# Side-chain edits in a nanobody against ribosomal protein uS10

The target is small ribosomal subunit protein uS10 from Phocaeicola vulgatus.

Target sequence: MSQKIRIKLKSYDHNLVDKSAEKIVRTVKATGAIVSGPIPLPTHKRIFTVNRSTFVNKKSREQFELSSYKRLIDIYSSTAKTVDALMKLELPSGVEVEIKV

Starting nanobody, numbered sequentially along its chain: QVQLVESGGGVVQPGRSLRLSCAASGFTSRLLLMGWYRQAPGKQRELVARIIILSDSLNYADSVKGRFTISRDNSKNTMYLQMNSLKPEDTAVYYCAASTTIRLNLRYDYWGQGTQVTVSS

The predicted pose of the binder on its target:
């Protein structure tokens, strides 16, 4: 029975999420584990409205889109060394990483 | 349904020992991360010790290294904190924390209600 580890990455910056996914894949492979992915997951979009000017044009509105980019990495034949390496990784603060089994 | 219950707190003299227990119950998924945190009055909650269950790795705050030992009973979902050579600055409410997911920002999903440890000379 092999241990499967699932990693989910999330960021509002697609460059950060892709570079972080690459770093995770390289790190995991160096410990001898087998890697599937990274696989893109559906992007979550949030839209919110702000007023840009309250003095000149009070009816003026702008909408901003905030997109959340997600990636999935599956790891097979992982060891304690694999998990320790993941926990030591330095990733940019704009990337959220979840590890599940 | 999910519950973390701390026990073993009390009032002790400096230089003495206490053993804290955290019993985890009601979890339907495997615990991957468990830890002890403490909060003294007027201070922020701080890490004391952590077990990364998935890798059997241990982390300790610098202030407790060599004095405190974290351990886990594989069969009971119970975590322990052996606190030796206690100092007055160890006085705090100690909280157990656990998660079935490891987040690299190390946020925990579940927290206990806390147990008071008082070290007074």
């Amino acid at each position: 029975m092999s241990q499967k580890i699932r990693i989910k990455l999330k960021s509002y910056d697609h460059n950060l999420v892709d570079k972080s996914a690459e770093k995770i894949v390289r790190t995991v492979k160096a410990t001898g584990a087998i890697v599937s992915g990274p696989i893109p997951l559906p992007t979550h979009k949030r839209i919110f409205t702000v007023n840009r000017s309250t003095f000149v044009n009070k009816k003026s509105r702008e909408q901003f889109e905030l997109s959340s980019y997600k990636r999935l990495i599956d790891i097979y034949s992982s060891t304690a060394k694999t998990v320790d390496a993941l926990m030591k990784l330095e990733l940019p603060s704009g990337v959220e990483v979840e590890i599940k089994v | 349904q999910v519950q973390l219950v701390e026990s073993g707190g009390g009032v002790v003299q400096p230089g003495r020992s206490l053993r804290l227990s955290c019993a985890a119950s009601g979890f339907t998924s495997r615990l991957l991360l468990m830890g002890w945190y403490r909060q003294a009055p007027g201070k922020q909650r701080e890490l004391v010790a952590r077990i990364i269950i998935l890798s059997d790795s241990l982390n300790y705050a610098d202030s407790v290294k060599g004095r405190f030992t974290i351990s886990r009973d594989n069969s009971k979902n119970t975590m322990y904190l052996q606190m030796n050579s206690l100092k007055p600055e160890d006085t705090a409410v100690y909280y157990c924390a656990a998660s079935t997911t490891i987040r690299l920002n190390l946020r925990y999903d579940y927290w206990g209600q806390g147990t008071q440890v008082t070290v007074s000379s």

All structures here are computed models, and the binding outcomes drawn from them are predictions, not measurements.

1. The first edit is R103K, in the nanobody's CDR3 loop, where the arginine lies against target E98 and forms a salt bridge with it. Predicted affinity is lower than for the starting design, which remains the running best. The variant cannot be placed reliably on the target, so its contacts are unknown. Since lysine keeps the positive charge, charge alone seems insufficient here, and the broad, flat end of arginine may supply something that a compact amino group lacks.

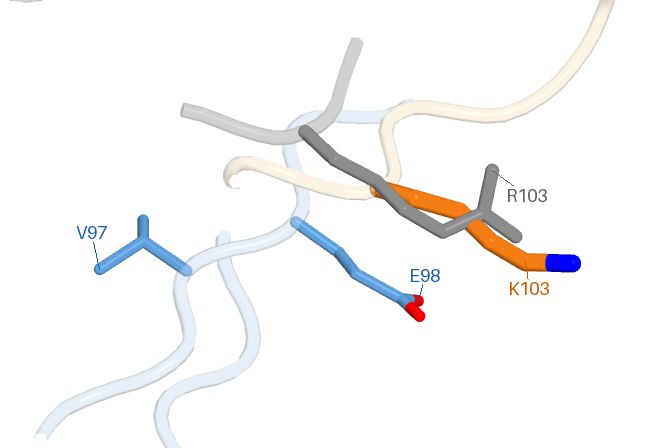
R103K near target V97 and E98, overlaid on the earlier pose, with the old side chain gray, the new one orange and target residues blue. Throughout, dashed lines are the polar contacts of just the one model drawn; the description keeps to bonds found in a majority of the models.

2. L104V shortens the next CDR3 residue, a leucine that touches target M87 and V97 and shares a backbone hydrogen bond with V97. The edit is expected to hurt, and leucine stays. No dependable model of the complex emerges. Valine is still hydrophobic, but it branches closer to the backbone and may be unable to reach M87 on the target's helix while the main chain pairs with the strand at V97.

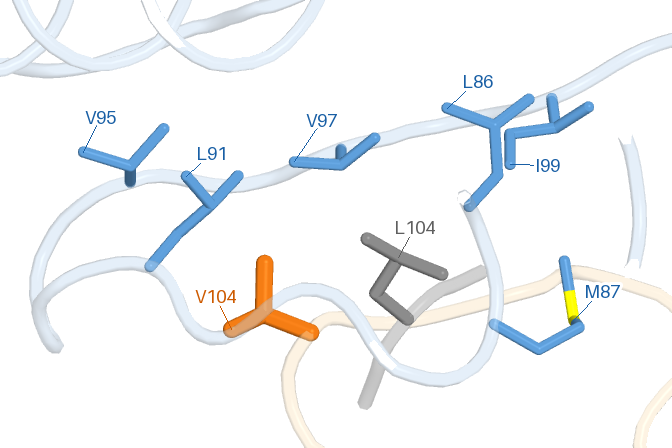
L104V among target L86, M87, L91, V97 and I99.

3. R103V puts a small hydrocarbon side chain in place of the arginine that pairs with target E98. This variant has lower predicted affinity than the running best and is set aside. Its position on the target is uncertain. Valine offers neither a charge nor a long, broad surface, so it probably gives up the arginine's interactions with little in return.

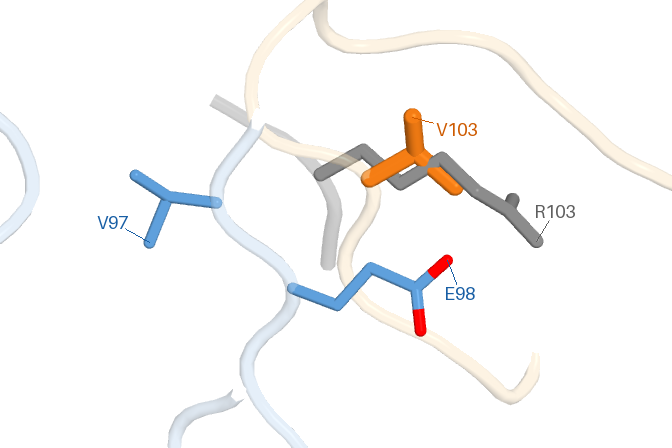
R103V overlaid on the earlier pose, beside target V97 and E98.

4. In CDR1, L31I exchanges a leucine that has no steady contact with the target for its isomer. Predicted affinity is about the same, and the edit is not carried forward. Isoleucine likewise finds no lasting partner. Elsewhere, nanobody L106 gains a contact with target M87, without evident benefit. Position 31 seems to lie far enough from the interface for a shift in branching to matter little.

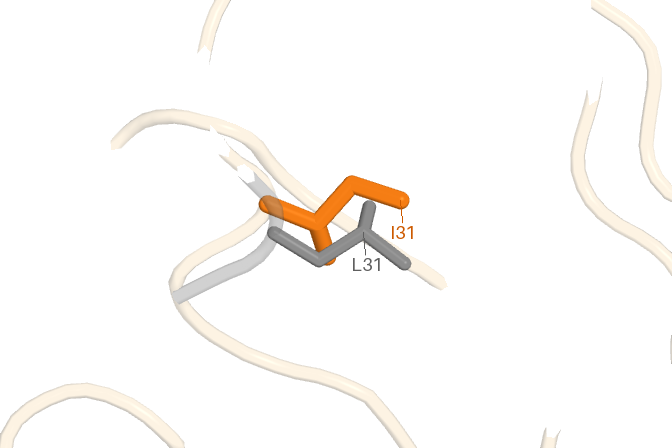
L31I, with no target residue near enough to be drawn.

5. R103Y replaces the arginine, and its salt bridge to target E98, with a neutral aromatic residue. Predicted affinity is much higher, and this variant becomes the running best. The tyrosine still rests against E98, although the ion pair is gone. Taken with lysine and valine, the result suggests that this position values an extended, flat surface over charge. Arginine and tyrosine both offer one, and the ring may cover the target's strand with less flexibility to lose on binding.

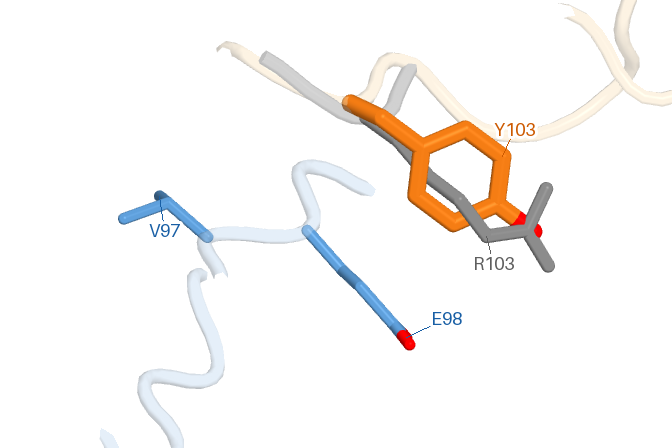
R103Y beside target V97 and E98.

6. With Y103 in place, L54S changes a CDR2 leucine that touches target V83, in a helix, and V101, at the end of the target chain. The edit is expected to hurt badly and is dropped. The models give no trustworthy arrangement for the variant. Leucine spans two hydrophobic side chains here, and a short, polar serine would probably leave the space between them unfilled.

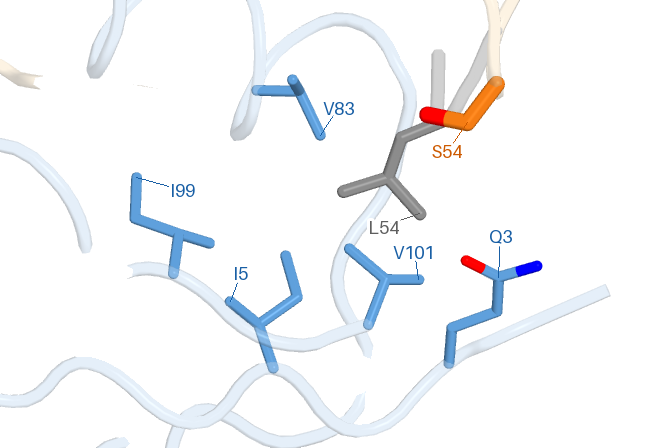
L54S with target Q3, I5, V83, I99 and V101.

7. R30K swaps one basic residue for another at a CDR1 position that makes no consistent target contact. The prediction is essentially unchanged, so the running best keeps its arginine. Lysine also stays clear of the target. A change that preserves charge outside the contact surface presumably leaves the interface undisturbed.

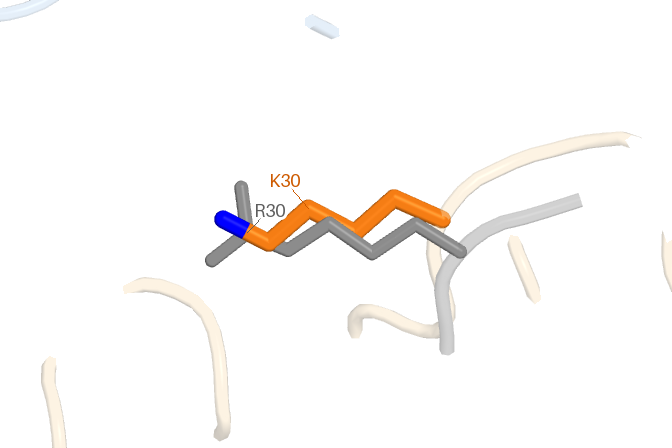
R30K, with no target residue close enough to appear.

8. I102F enlarges a CDR3 isoleucine that sits against target M87 and I99 and forms a backbone hydrogen bond with I99. Predicted affinity falls far below that of the running best, and isoleucine is retained. The new contacts cannot be assigned with confidence. A residue held to a target strand by its backbone has little freedom to shift, so a rigid phenyl ring may crowd the site even though its hydrophobic character suits the neighbors.

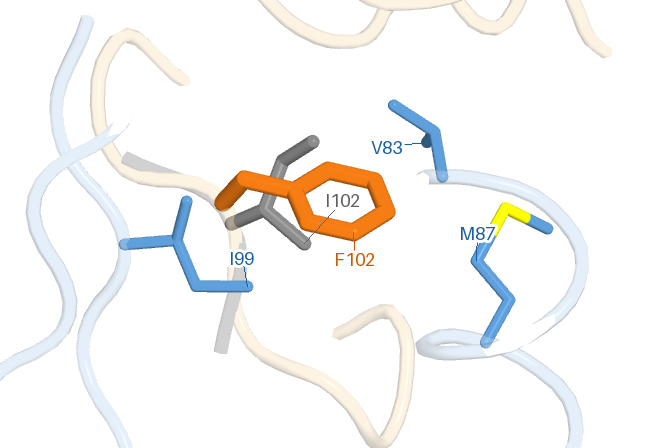
I102F with target V83, M87 and I99.

9. The edit in this round is S55M, in CDR2. The serine meets the target's helix at A80 and V83 and forms a hydrogen bond with D84. Methionine is expected to hurt greatly and is not kept. The modeled complex has no well-defined geometry. The likely costs are the loss of a hydroxyl suited to the aspartate and the addition of a long side chain where the loop comes close to the helix.

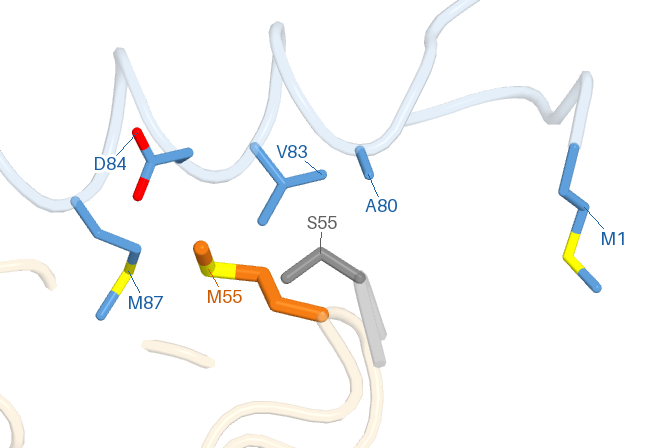
S55M near target A80, V83, D84 and M87.

10. T101R introduces a long, positive side chain in CDR3, where threonine touches target E98 and K100. The variant's predicted affinity is much lower, leaving the running best as it is. No reliable placement shows where the arginine goes. It could in principle pair with E98, but it would also approach the like charge of K100, and it may be too large for a space that threonine fits.

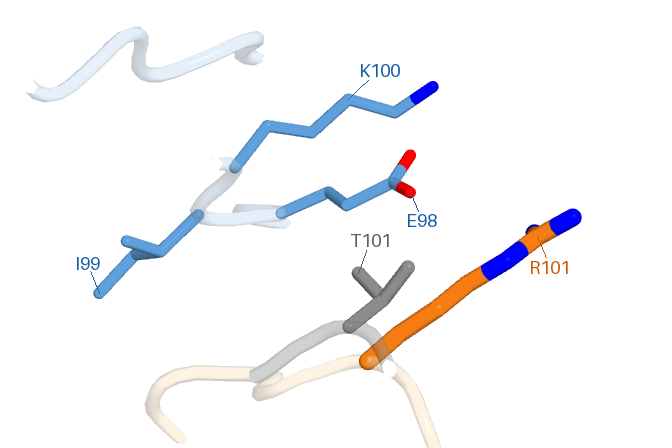
T101R beside target E98, I99 and K100.

11. S55F places an aromatic ring at the serine that contacts target A80, V83 and D84. Predicted affinity drops sharply, and serine remains. The variant's binding geometry is unresolved. As with methionine, added hydrophobic surface brings no reward despite the nearby alanine and valine, which points to a shortage of room, a need for the hydrogen bond to D84, or both.

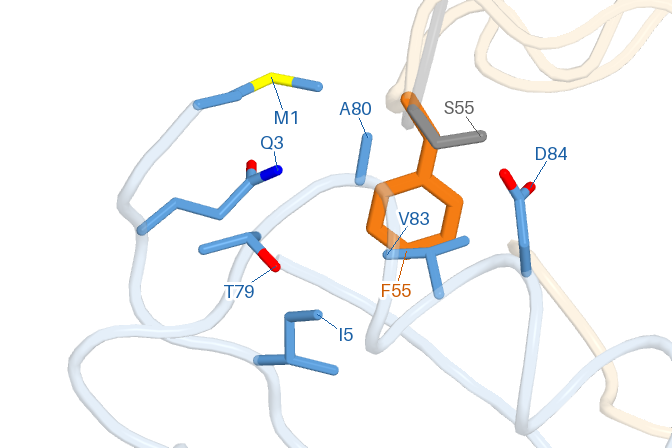
S55F overlaid on the earlier pose, with target residues including A80, V83 and D84.

12. I102T keeps the branching of the isoleucine that lies against target M87 and I99, but makes the side chain smaller and partly polar. This is expected to hurt severely, and the edit is discarded. The models do not settle on a bound arrangement. Threonine would probably cover less of the hydrophobic patch and bring a hydroxyl among side chains that offer it little in place of water.

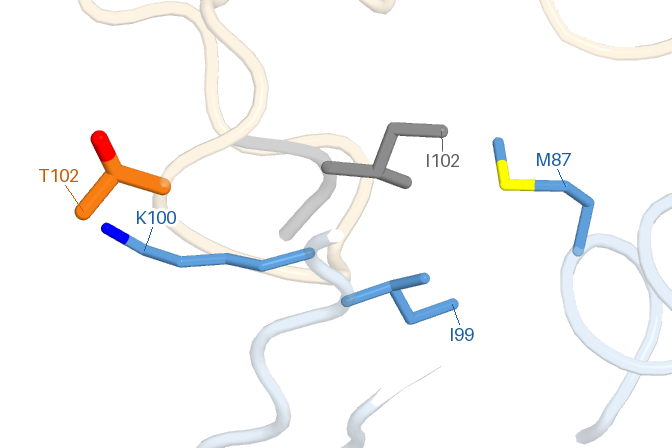
I102T overlaid on the earlier pose, near target M87, I99 and K100.

13. S55D puts a carboxylate where serine touches target A80 and V83 and hydrogen-bonds to D84. Predicted affinity is far lower, so the running best stands. The aspartate's contacts cannot be read with any certainty. Repulsion from D84 is plausible, but neutral methionine and phenylalanine also fare badly. The simplest shared explanation is that all three are larger than serine and lack its hydroxyl.

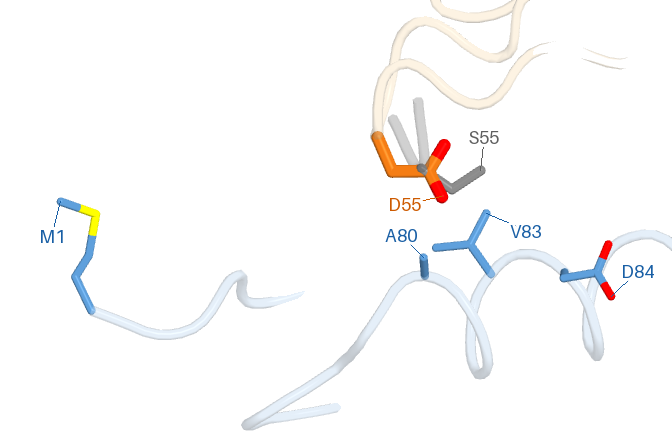
S55D near target M1, A80, V83 and D84.

14. I102V removes a single carbon from the isoleucine that contacts target M87 and I99. The edit is expected to hurt a great deal and is not adopted. Valine keeps the contact with M87 and the backbone hydrogen bond to I99, but no longer nestles against I99. In CDR2, nanobody S55 also loses touch with target A80, and nanobody S57 loses its hydrogen bond to target D84. Isoleucine may therefore help to seat both loops, and the phenylalanine and threonine variants agree with a need for its particular size and shape.

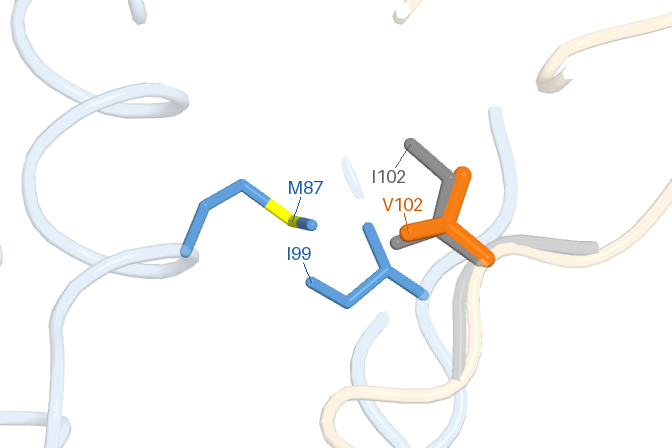
I102V beside target M87 and I99.

15. T101F sets a large, neutral ring in place of the threonine next to target E98 and K100. Much lower predicted affinity follows, and threonine is kept. The variant has no clear modeled position on the target. Because arginine and phenylalanine differ in charge yet both do poorly, their bulk is a likely common cause. Both also lack threonine's branching near the backbone, which favors the extended shape used in strand pairing.

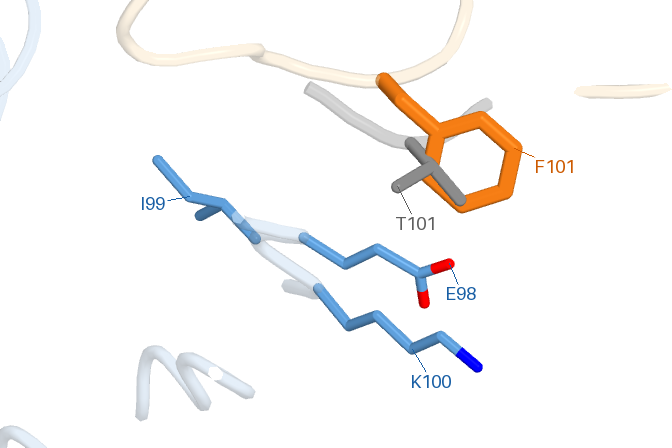
T101F beside target E98, I99 and K100.

16. L32Q changes a CDR1 leucine that touches the target's terminal V101 into a polar residue of similar size. Glutamine is expected to hurt markedly, and the running best is unchanged. Its contacts remain undetermined because the complex is poorly defined. An amide is probably a poor partner for valine, and the result resembles that of L54S, which also makes a neighbor of target V101 polar.

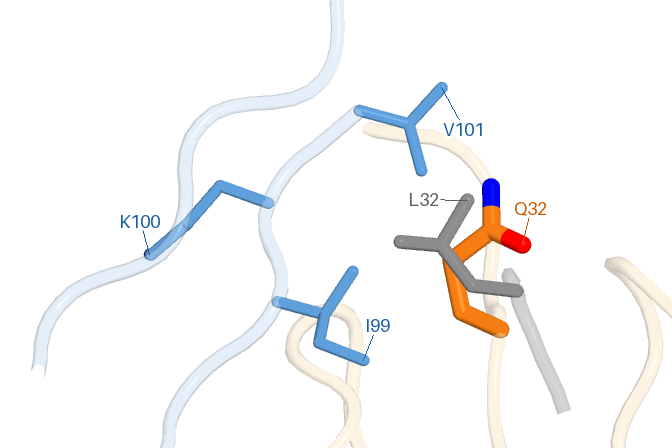
L32Q near target I99, K100 and V101.

17. L106G removes the side chain of a CDR3 leucine that has no steady target contact in the running best. The edit is expected to help greatly, and it joins Y103 in a new running best. Glycine makes no steady contact either, so the contacts do not explain the gain. It may let the loop turn in a way that leucine disfavors, or remove an awkwardly placed hydrophobic group, but both ideas are conjecture.

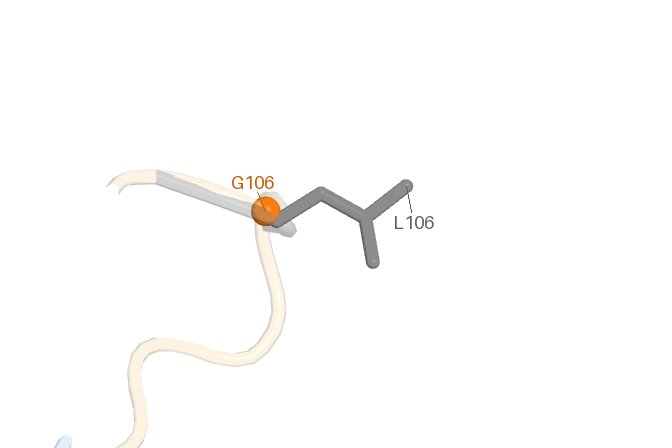
L106G, with no target residue near enough to be shown.

18. L104F enlarges a leucine that, in the running best, touches target M87, V97 and I99 and pairs through its backbone with V97. Predicted affinity is much lower, and the edit is left out. No convincing bound structure is obtained. With the smaller valine also unfavorable, though tested in the starting design, the site appears to select for leucine's shape as well as its hydrophobicity.

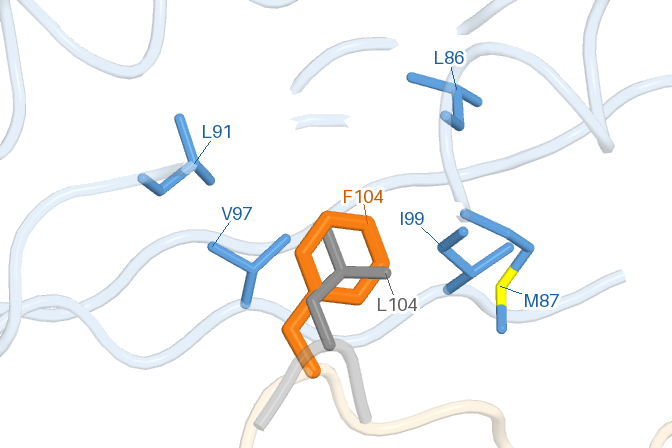
L104F among target L86, M87, L91, V97 and I99.

The best design of the series carries R103Y and L106G. Its predicted affinity is far higher than that of the starting nanobody, and its interface is modeled with confidence.

Final sequence: QVQLVESGGGVVQPGRSLRLSCAASGFTSRLLLMGWYRQAPGKQRELVARIIILSDSLNYADSVKGRFTISRDNSKNTMYLQMNSLKPEDTAVYYCAASTTIYLNGRYDYWGQGTQVTVSS

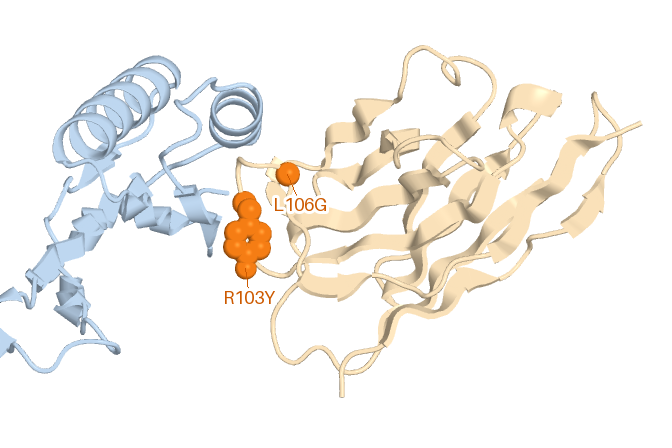
The final complex, with the target pale blue, the nanobody pale orange and the edited residues Y103 and G106 as orange spheres.

The predictions favor a binder that pairs its CDR3 backbone with the target's strand at V97 and I99 and fills the hydrophobic surface between that strand and M87 on the helix. Nanobody I102 and L104 do both jobs, and at each position smaller and aromatic replacements are expected to hurt. Beside target E98, tyrosine is the preferred residue at nanobody position 103, ahead of arginine with its salt bridge, while lysine and valine trail both. Nanobody position 101, next to target E98 and K100, favors compact threonine over a long or bulky side chain.

Outside CDR3, the models favor leucines at nanobody positions 32 and 54 to cover target V101, with L54 also reaching target V83. Polar replacements at either are best avoided. Against the helix, nanobody position 55 favors a small serine that can hydrogen-bond to target D84, and disfavors bulk or negative charge. Nanobody S57 also bonds to D84, though no edit tests its importance. Away from the contacts, conservative edits at nanobody positions 30 and 31 make little predicted difference, whereas glycine is strongly preferred to leucine at 106, just beyond the stretch of CDR3 that lies along the target.